# Substitutions in a minibinder against a YlxR family protein

The target was a YlxR family protein from Micrococcaceae.

Target sequence: MNNGSSRGPIRTCIGCRQTDDQAVLLRLAQESGSTRVVPDPQRRKTGRGAWVHRDPECVRRAVSRNAANRAFRAQVVVDEEELLAVINLGTTRVQGSTMTDQKAG

Starting binder sequence: GVPEIIARLEKIAALLEPVSNNLHREALDTISFIRDNPELTEAEARQYMLEVANAAWFTVPVLREEHKDSPYPDTVERVKRLVEEIERKFLIPD

Here is the predicted structure of the unmutated complex.
Amino acid sequence: MNNGSSRGPIRTCIGCRQTDDQAVLLRLAQESGSTRVVPDPQRRKTGRGAWVHRDPECVRRAVSRNAANRAFRAQVVVDEEELLAVINLGTTRVQGSTMTDQKAG
Amino acid sequence: GVPEIIARLEKIAALLEPVSNNLHREALDTISFIRDNPELTEAEARQYMLEVANAAWFTVPVLREEHKDSPYPDTVERVKRLVEEIERKFLIPD
Repeated sequence: MNNGSSRGPIRTCIGCRQTDDQAVLLRLAQESGSTRVVPDPQRRKTGRGAWVHRDPECVRRAVSRNAANRAFRAQVVVDEEELLAVINLGTTRVQGSTMTDQKAG
Repeated sequence: GVPEIIARLEKIAALLEPVSNNLHREALDTISFIRDNPELTEAEARQYMLEVANAAWFTVPVLREEHKDSPYPDTVERVKRLVEEIERKFLIPD
């Protein structure tokens, strides 16, 4: 029996540039009509996405050094504390990585 | 349609092979995933292709530096141009 039957393909972390299963990475997406880039843990947002390991160092790198601006081709704003809050919830009490009502595309 | 999406992923995978093992593997894995999941809509397959394209584009500055003295700097620029072409054709504006 396989855990995580909808794992998706591998993706590249924009923090460390290493690949990993899509299921264990956090997707980042730009909000429509906004300069904000936000966590998309349920992978519901369309358009450009970037992926980051659920690891504070990868998050720090994604926020700094214009990584997000490169990934989204714009001057964007990413809130490091917001990303860290999402990954801390995932590390402290998550029964699985599945979303409740939507598959990743 | 989906065959065109796979063909473009195959093109970018071929360009990536000499310049980035990680991105080459991502492109191939994405092709395999789309083929293994025939129920995917064209829009879903397109989204998977666009994420490979974005990973490649994000990495171009690093690849350019890594390959400045190798035989492959033109290949890195071809990756960039192919990504721009894919996005021009398939990316829905925000």

All structures and binding effects described here were computed, not measured.

Mutant 1. Glu26Leu replaced a glutamate in binder helix 2 that formed a salt bridge with target Arg11, hydrogen-bonded to the side chain and backbone of Thr12, and lay against Ile10 and Arg11. The prediction read as a large loss in affinity, and the starting design remained the parent sequence. The mutant could not be placed reliably on the target, probably because leucine supplies neither charge nor side-chain hydrogen bonds.

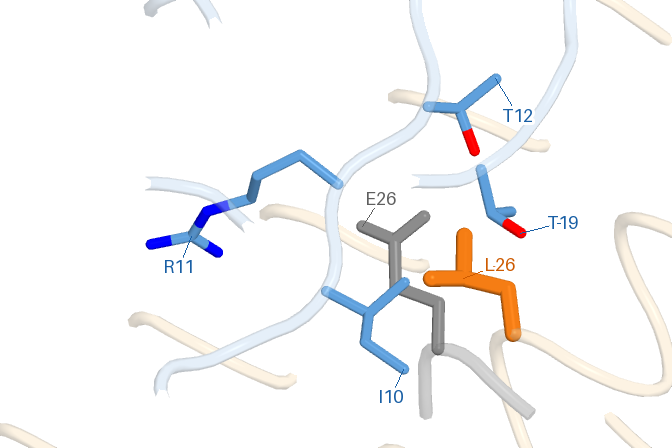
Glu26Leu is shown with the old side chain in gray, the new one in orange, and target Ile10, Arg11, Thr12 and Thr19 in blue. Dashes in these pictures mark polar contacts in a single prediction; the description keeps to bonds found in a majority of the models.

Mutant 2. Glu26Tyr altered the same glutamate, while Glu51Phe replaced a helix 3 residue that paired with target Arg27, hydrogen-bonded to target Trp51 and rested against Arg11 and Trp51. For this pair, predicted binding became far worse, and neither substitution was kept. No dependable complex emerged. Exchanging acids for aromatic rings probably suited this arginine-rich surface poorly, although the two effects could not be separated.

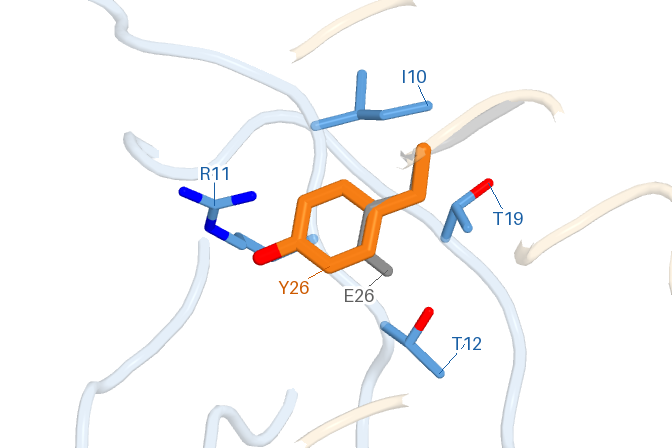
Glu26Tyr is overlaid on the earlier design's pose, beside target Ile10, Arg11, Thr12 and Thr19.

Mutant 3. Glu51Asp shortened the acid that contacted target Arg11, Arg27 and Trp51. In summary, it was a predicted improvement, and it entered the parent sequence. Aspartate preserved the Arg27 salt bridge and the contacts with target Trp51 but no longer leaned on Arg11, and binder Phe58 lost its packing against target Arg70. The shorter side chain may have held the same charge in place with less flexibility to lose on binding.

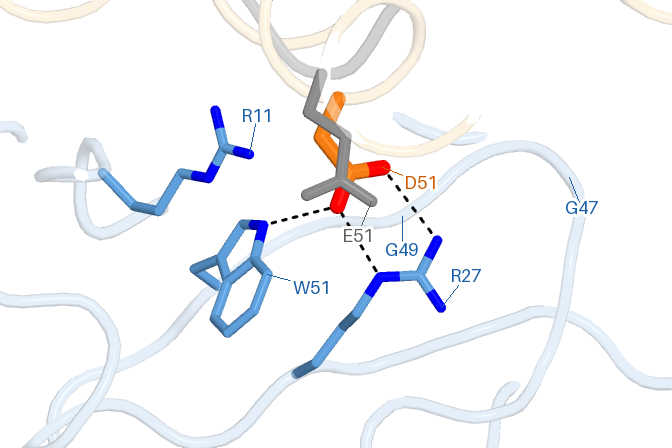
Glu51Asp is shown with target Arg11, Arg27, Gly49 and Trp51.

Mutant 4. Thr30Trp replaced a helix 2 threonine that hydrogen-bonded to target Arg11. This variant lost predicted affinity and was set aside. Tryptophan touched target Pro9, Arg11 and Gln22 and bonded to the Ile10 backbone. Binder Asp51 gained polar contacts with target Arg11 and Gly49 but stopped packing against Trp51, while binder Tyr48 lost contact with target Pro9. The bulky ring may have disturbed its neighbours' fit.

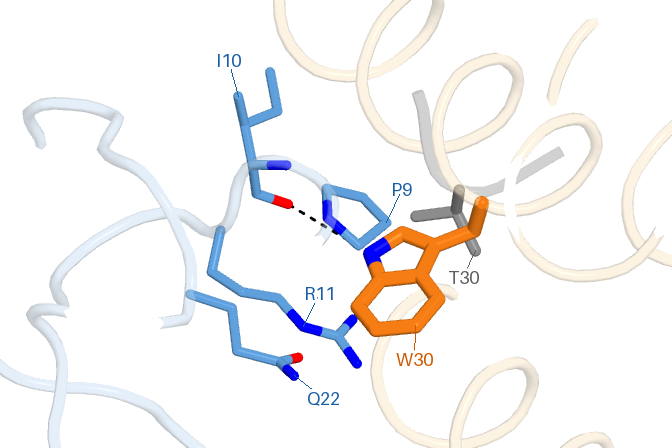
Thr30Trp is shown with target Pro9, Ile10, Arg11 and Gln22.

Mutant 5. Val83Thr and Glu87Leu changed helix 4, where Val83 only grazed target Arg73 and Glu87 formed salt bridges with target Arg48 and Arg73. The combination was predicted to be a large setback and was dropped. The binding geometry became uncertain. Loss of the salt bridges was the likelier cause, though neither substitution was tested alone.

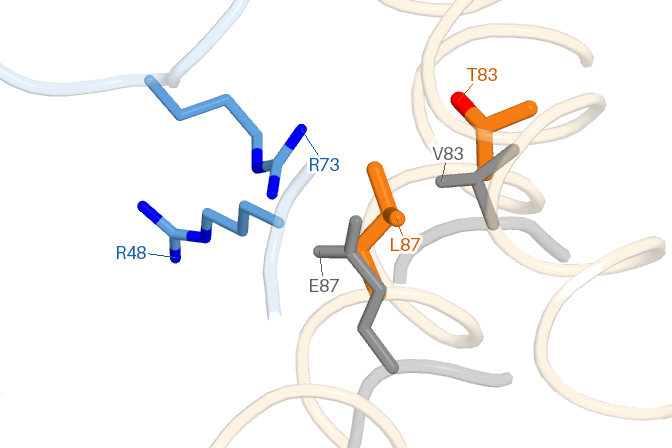
Val83Thr and Glu87Leu are shown with target Arg48 and Arg73.

Mutant 6. Glu26Phe put an aromatic ring in place of the acid that engaged target Ile10, Arg11 and Thr12. The calculation pointed to a large loss in affinity, so the parent sequence stood. As with leucine, no reliable binding mode appeared, suggesting that hydrophobic bulk could not stand in for the carboxylate.

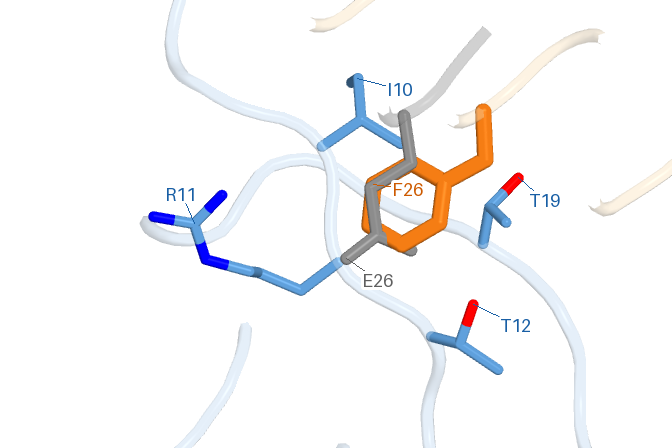
Glu26Phe is shown with target Ile10, Arg11, Thr12 and Thr19.

Mutant 7. Thr75Lys changed a helix 4 residue with no persistent target contact. Here, predicted binding stayed about where it was, and threonine was retained. Binder Phe58 regained its packing against target Arg70, but lysine itself found no lasting partner, consistent with a position outside the interface.

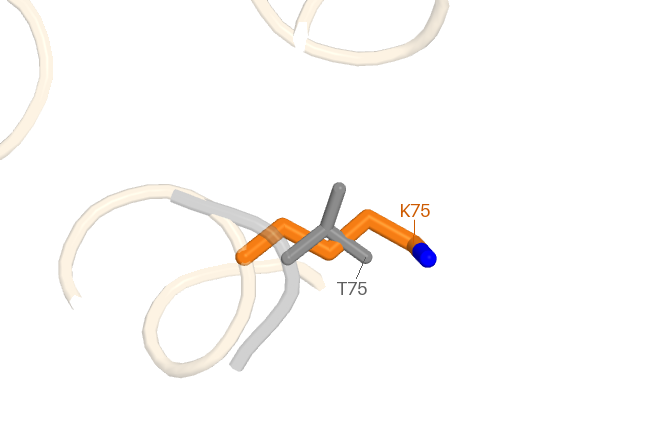
Thr75Lys is shown with no target residue near enough to be drawn.

Mutant 8. Val52Ala trimmed a helix 3 residue that lightly brushed target Arg11. The computed result was an improvement, and Ala52 joined Asp51 in the parent sequence. Alanine made similarly marginal contact, while binder Asn22 gained a hydrogen bond to the backbone of target Arg17. A smaller side chain may have eased the fit around Arg11, although the local contacts did not establish this.

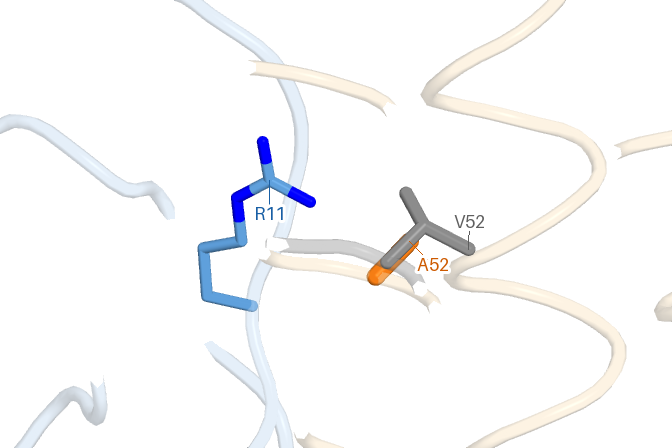
Val52Ala is shown with target Arg11.

Mutant 9. Glu26Gln and Asp51His replaced the acids paired with target Arg11 and Arg27, respectively. The variant suffered a large loss of predicted affinity and was discarded. Its position on the target was unresolved. Glutamine retains glutamate's size and can still form hydrogen bonds, so lost charge was a plausible cause, but the histidine could also have been responsible.

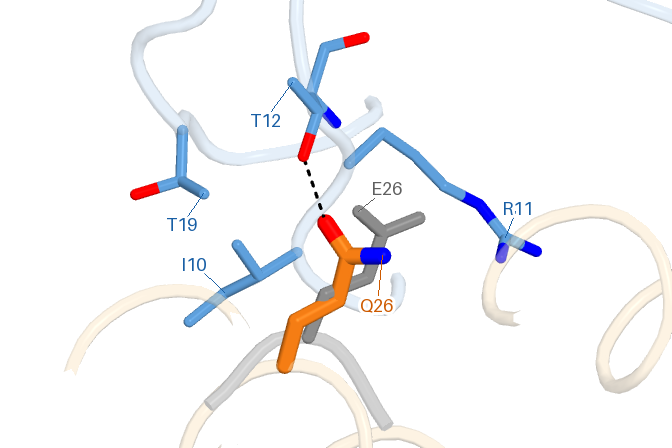
Glu26Gln is shown with target Ile10, Arg11, Thr12 and Thr19.

Mutant 10. Tyr48Phe removed the hydroxyl from a helix 3 residue that lay against target Pro9 and hydrogen-bonded through its own backbone to target Arg11. The substitution was predicted to be about neutral, and tyrosine stayed. Phenylalanine preserved these interactions, suggesting that the hydroxyl contributed little.

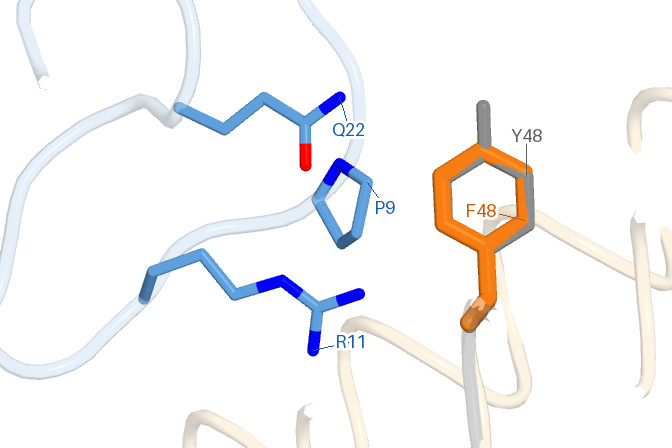
Tyr48Phe is shown with target Pro9, Arg11 and Gln22.

Mutant 11. Asp51Phe replaced the partner of target Arg27 and Trp51, and Thr59Glu changed a helix 3 residue in faint contact with target Arg17. The prediction indicated a steep fall in affinity, leaving the parent sequence unchanged. No trustworthy complex was obtained. Removal of the acid at binder position 51 was a likely cause, although Glu59 could not be excluded.

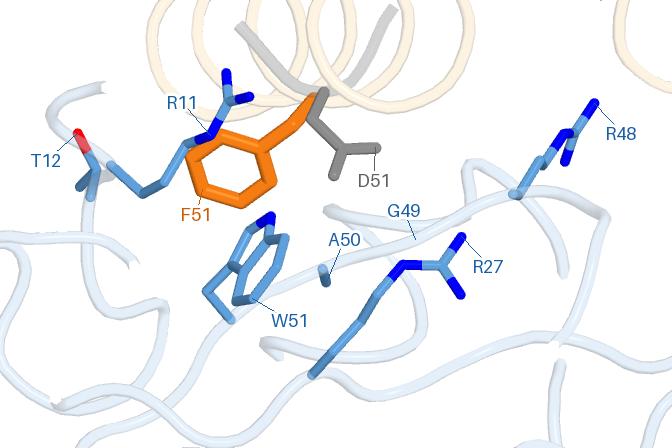
Asp51Phe is shown with target residues including Arg11, Arg27 and Trp51.

Mutant 12. Pro61Tyr replaced a helix 3 proline that rested on target Arg70. With this substitution, modelled binding became far worse, and proline was retained. Tyrosine still met Arg70, and binder Glu65 gained a salt bridge to it. However, hydrogen bonds from binder Asn22 to target Arg17 and from binder Asp51 to target Trp51 disappeared. These distant losses suggested that the larger residue had shifted the binder's seating.

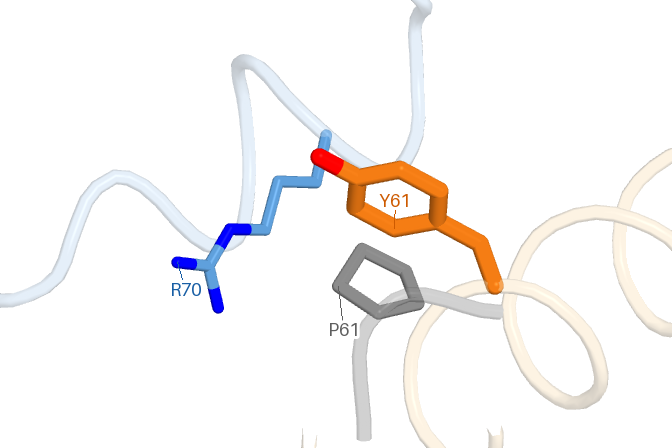
Pro61Tyr is shown with target Arg70.

Mutant 13. Asp51Pro changed only the acid facing target Arg27 and Trp51. In sum, it was a large predicted setback and was not adopted. Proline touched target Arg11 instead of those partners. Binder Gln47 also lost its contacts with target Thr46 and Gly47, and binder Asn22 its bond to target Arg17. Besides removing the charge, proline may have distorted helix 3.

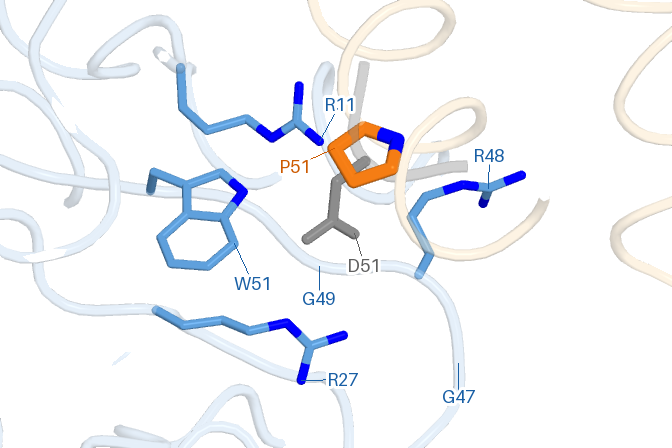
Asp51Pro is shown with target Arg11, Arg27, Gly47 and Trp51.

Mutant 14. Ala52Glu placed an acid where alanine scarcely reached target Arg11. The variant lost a great deal of predicted affinity, so alanine remained. Glutamate formed a salt bridge with Arg11, and binder Asp94 bonded to target Ser32, but binder Asn22 lost contact with target Arg17 and Thr19. Accommodating the longer side chain apparently cost more than the charge pair returned.

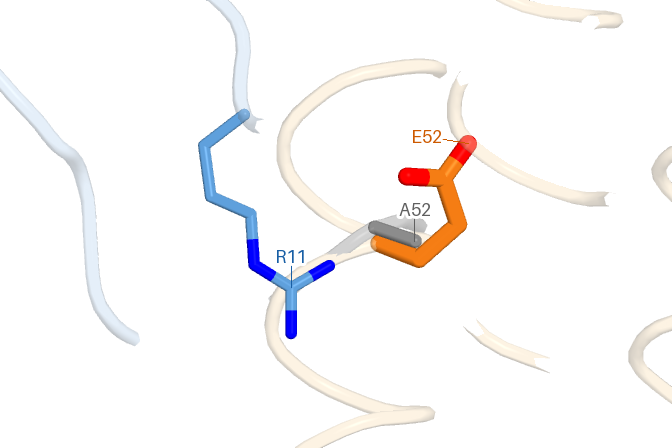
Ala52Glu is shown with target Arg11.

Mutant 15. Asp29Ser changed a helix 2 residue that touched target Pro9 and Ile10 and bonded to the Ile10 backbone, while Thr59Met lengthened the residue skimming target Arg17. The pair was predicted to be an improvement, and both entered the parent sequence. Serine kept the backbone bond and the Pro9 contact, and methionine packed against target Thr12 and Arg17. Binder Phe58 gained contact with target Ala67, although binder Asn22 lost its bond to Arg17. Methionine's longer reach may have helped, but neither substitution could be credited alone.

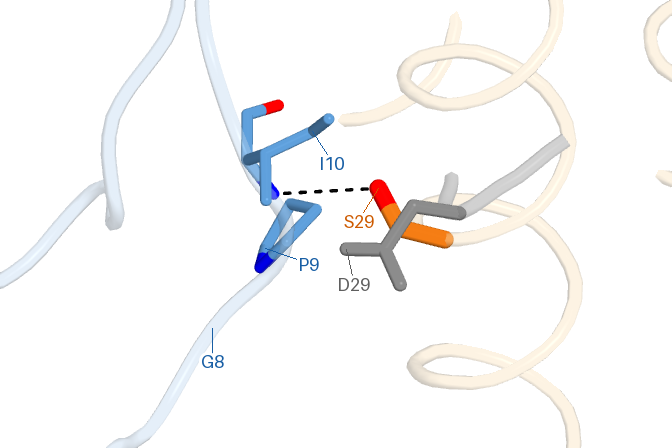
Asp29Ser is shown with target Gly8, Pro9 and Ile10.

Mutant 16. Glu26Val replaced the acid bound to target Arg11 and Thr12, and Glu87Gln neutralized the partner of target Arg48 and Arg73. The computed reading was a large loss in affinity, and neither was kept. Valine retained only packing against target Ile10 and Arg11, and glutamine only a hydrogen bond to Arg73. Binder Asp51 also lost its hydrogen bond to target Trp51. Neutral contacts apparently could not replace the salt bridges, though each position's share was unknown.

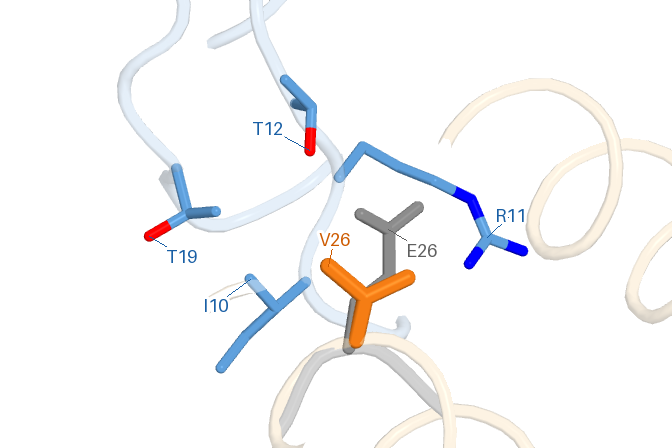
Glu26Val is shown with target Ile10, Arg11, Thr12 and Thr19.

Mutant 17. Asn22Ser shortened a helix 2 residue lying against target Thr19, and Val62Glu changed a helix 3 residue lying against target Arg17. Together they were expected to make little difference, and the parent sequence stood. Serine hardly reached Thr19, whereas glutamate kept the packing and added salt bridges to target Arg17 and Arg70. The effects may have cancelled, or each may have been small.

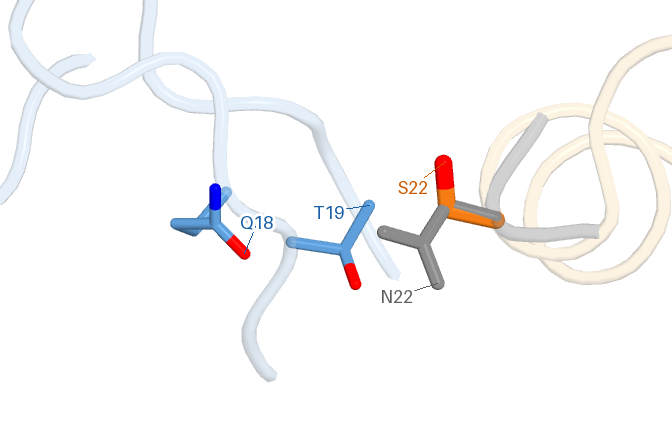
Asn22Ser is shown with target Gln18 and Thr19.

The best design carried Asp29Ser, Glu51Asp, Val52Ala and Thr59Met. It was predicted to bind far better than the starting design, with a confidently modelled interface.

Final binder sequence: GVPEIIARLEKIAALLEPVSNNLHREALSTISFIRDNPELTEAEARQYMLDAANAAWFMVPVLREEHKDSPYPDTVERVKRLVEEIERKFLIPD

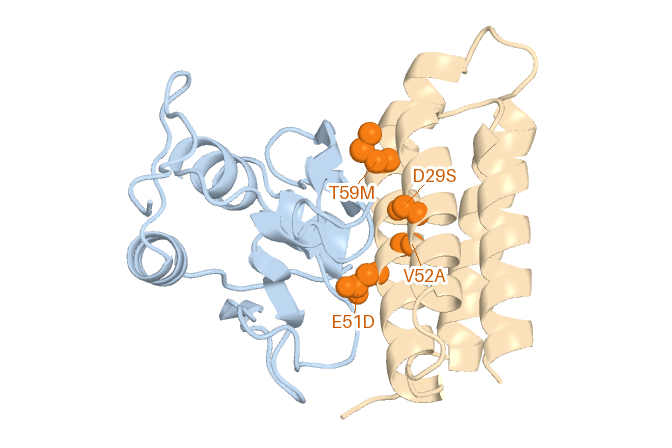
The final complex is shown with the target in pale blue, the binder in pale orange, and side chains that differ from the start as orange spheres.

On this arginine-rich target, the predictions favored well-placed binder acids: Glu26 against target Arg11 and Thr12, aspartate in preference to glutamate at position 51 against target Arg27 and Trp51, and probably Glu87 against target Arg48 and Arg73, although that position changed only in double mutants. They also favored a small residue at binder position 52, and Ser29 together with Met59. Binder Phe33, Trp57 and Phe58 supplied aromatic packing but were never varied, and either tyrosine or phenylalanine served at position 48.

The predictions disfavored removing those acids, introducing proline at binder position 51, and placing large rings at positions 30 and 61. Extra negative charge was no guarantee of benefit: glutamate at position 52 formed a new salt bridge yet sharply weakened predicted binding.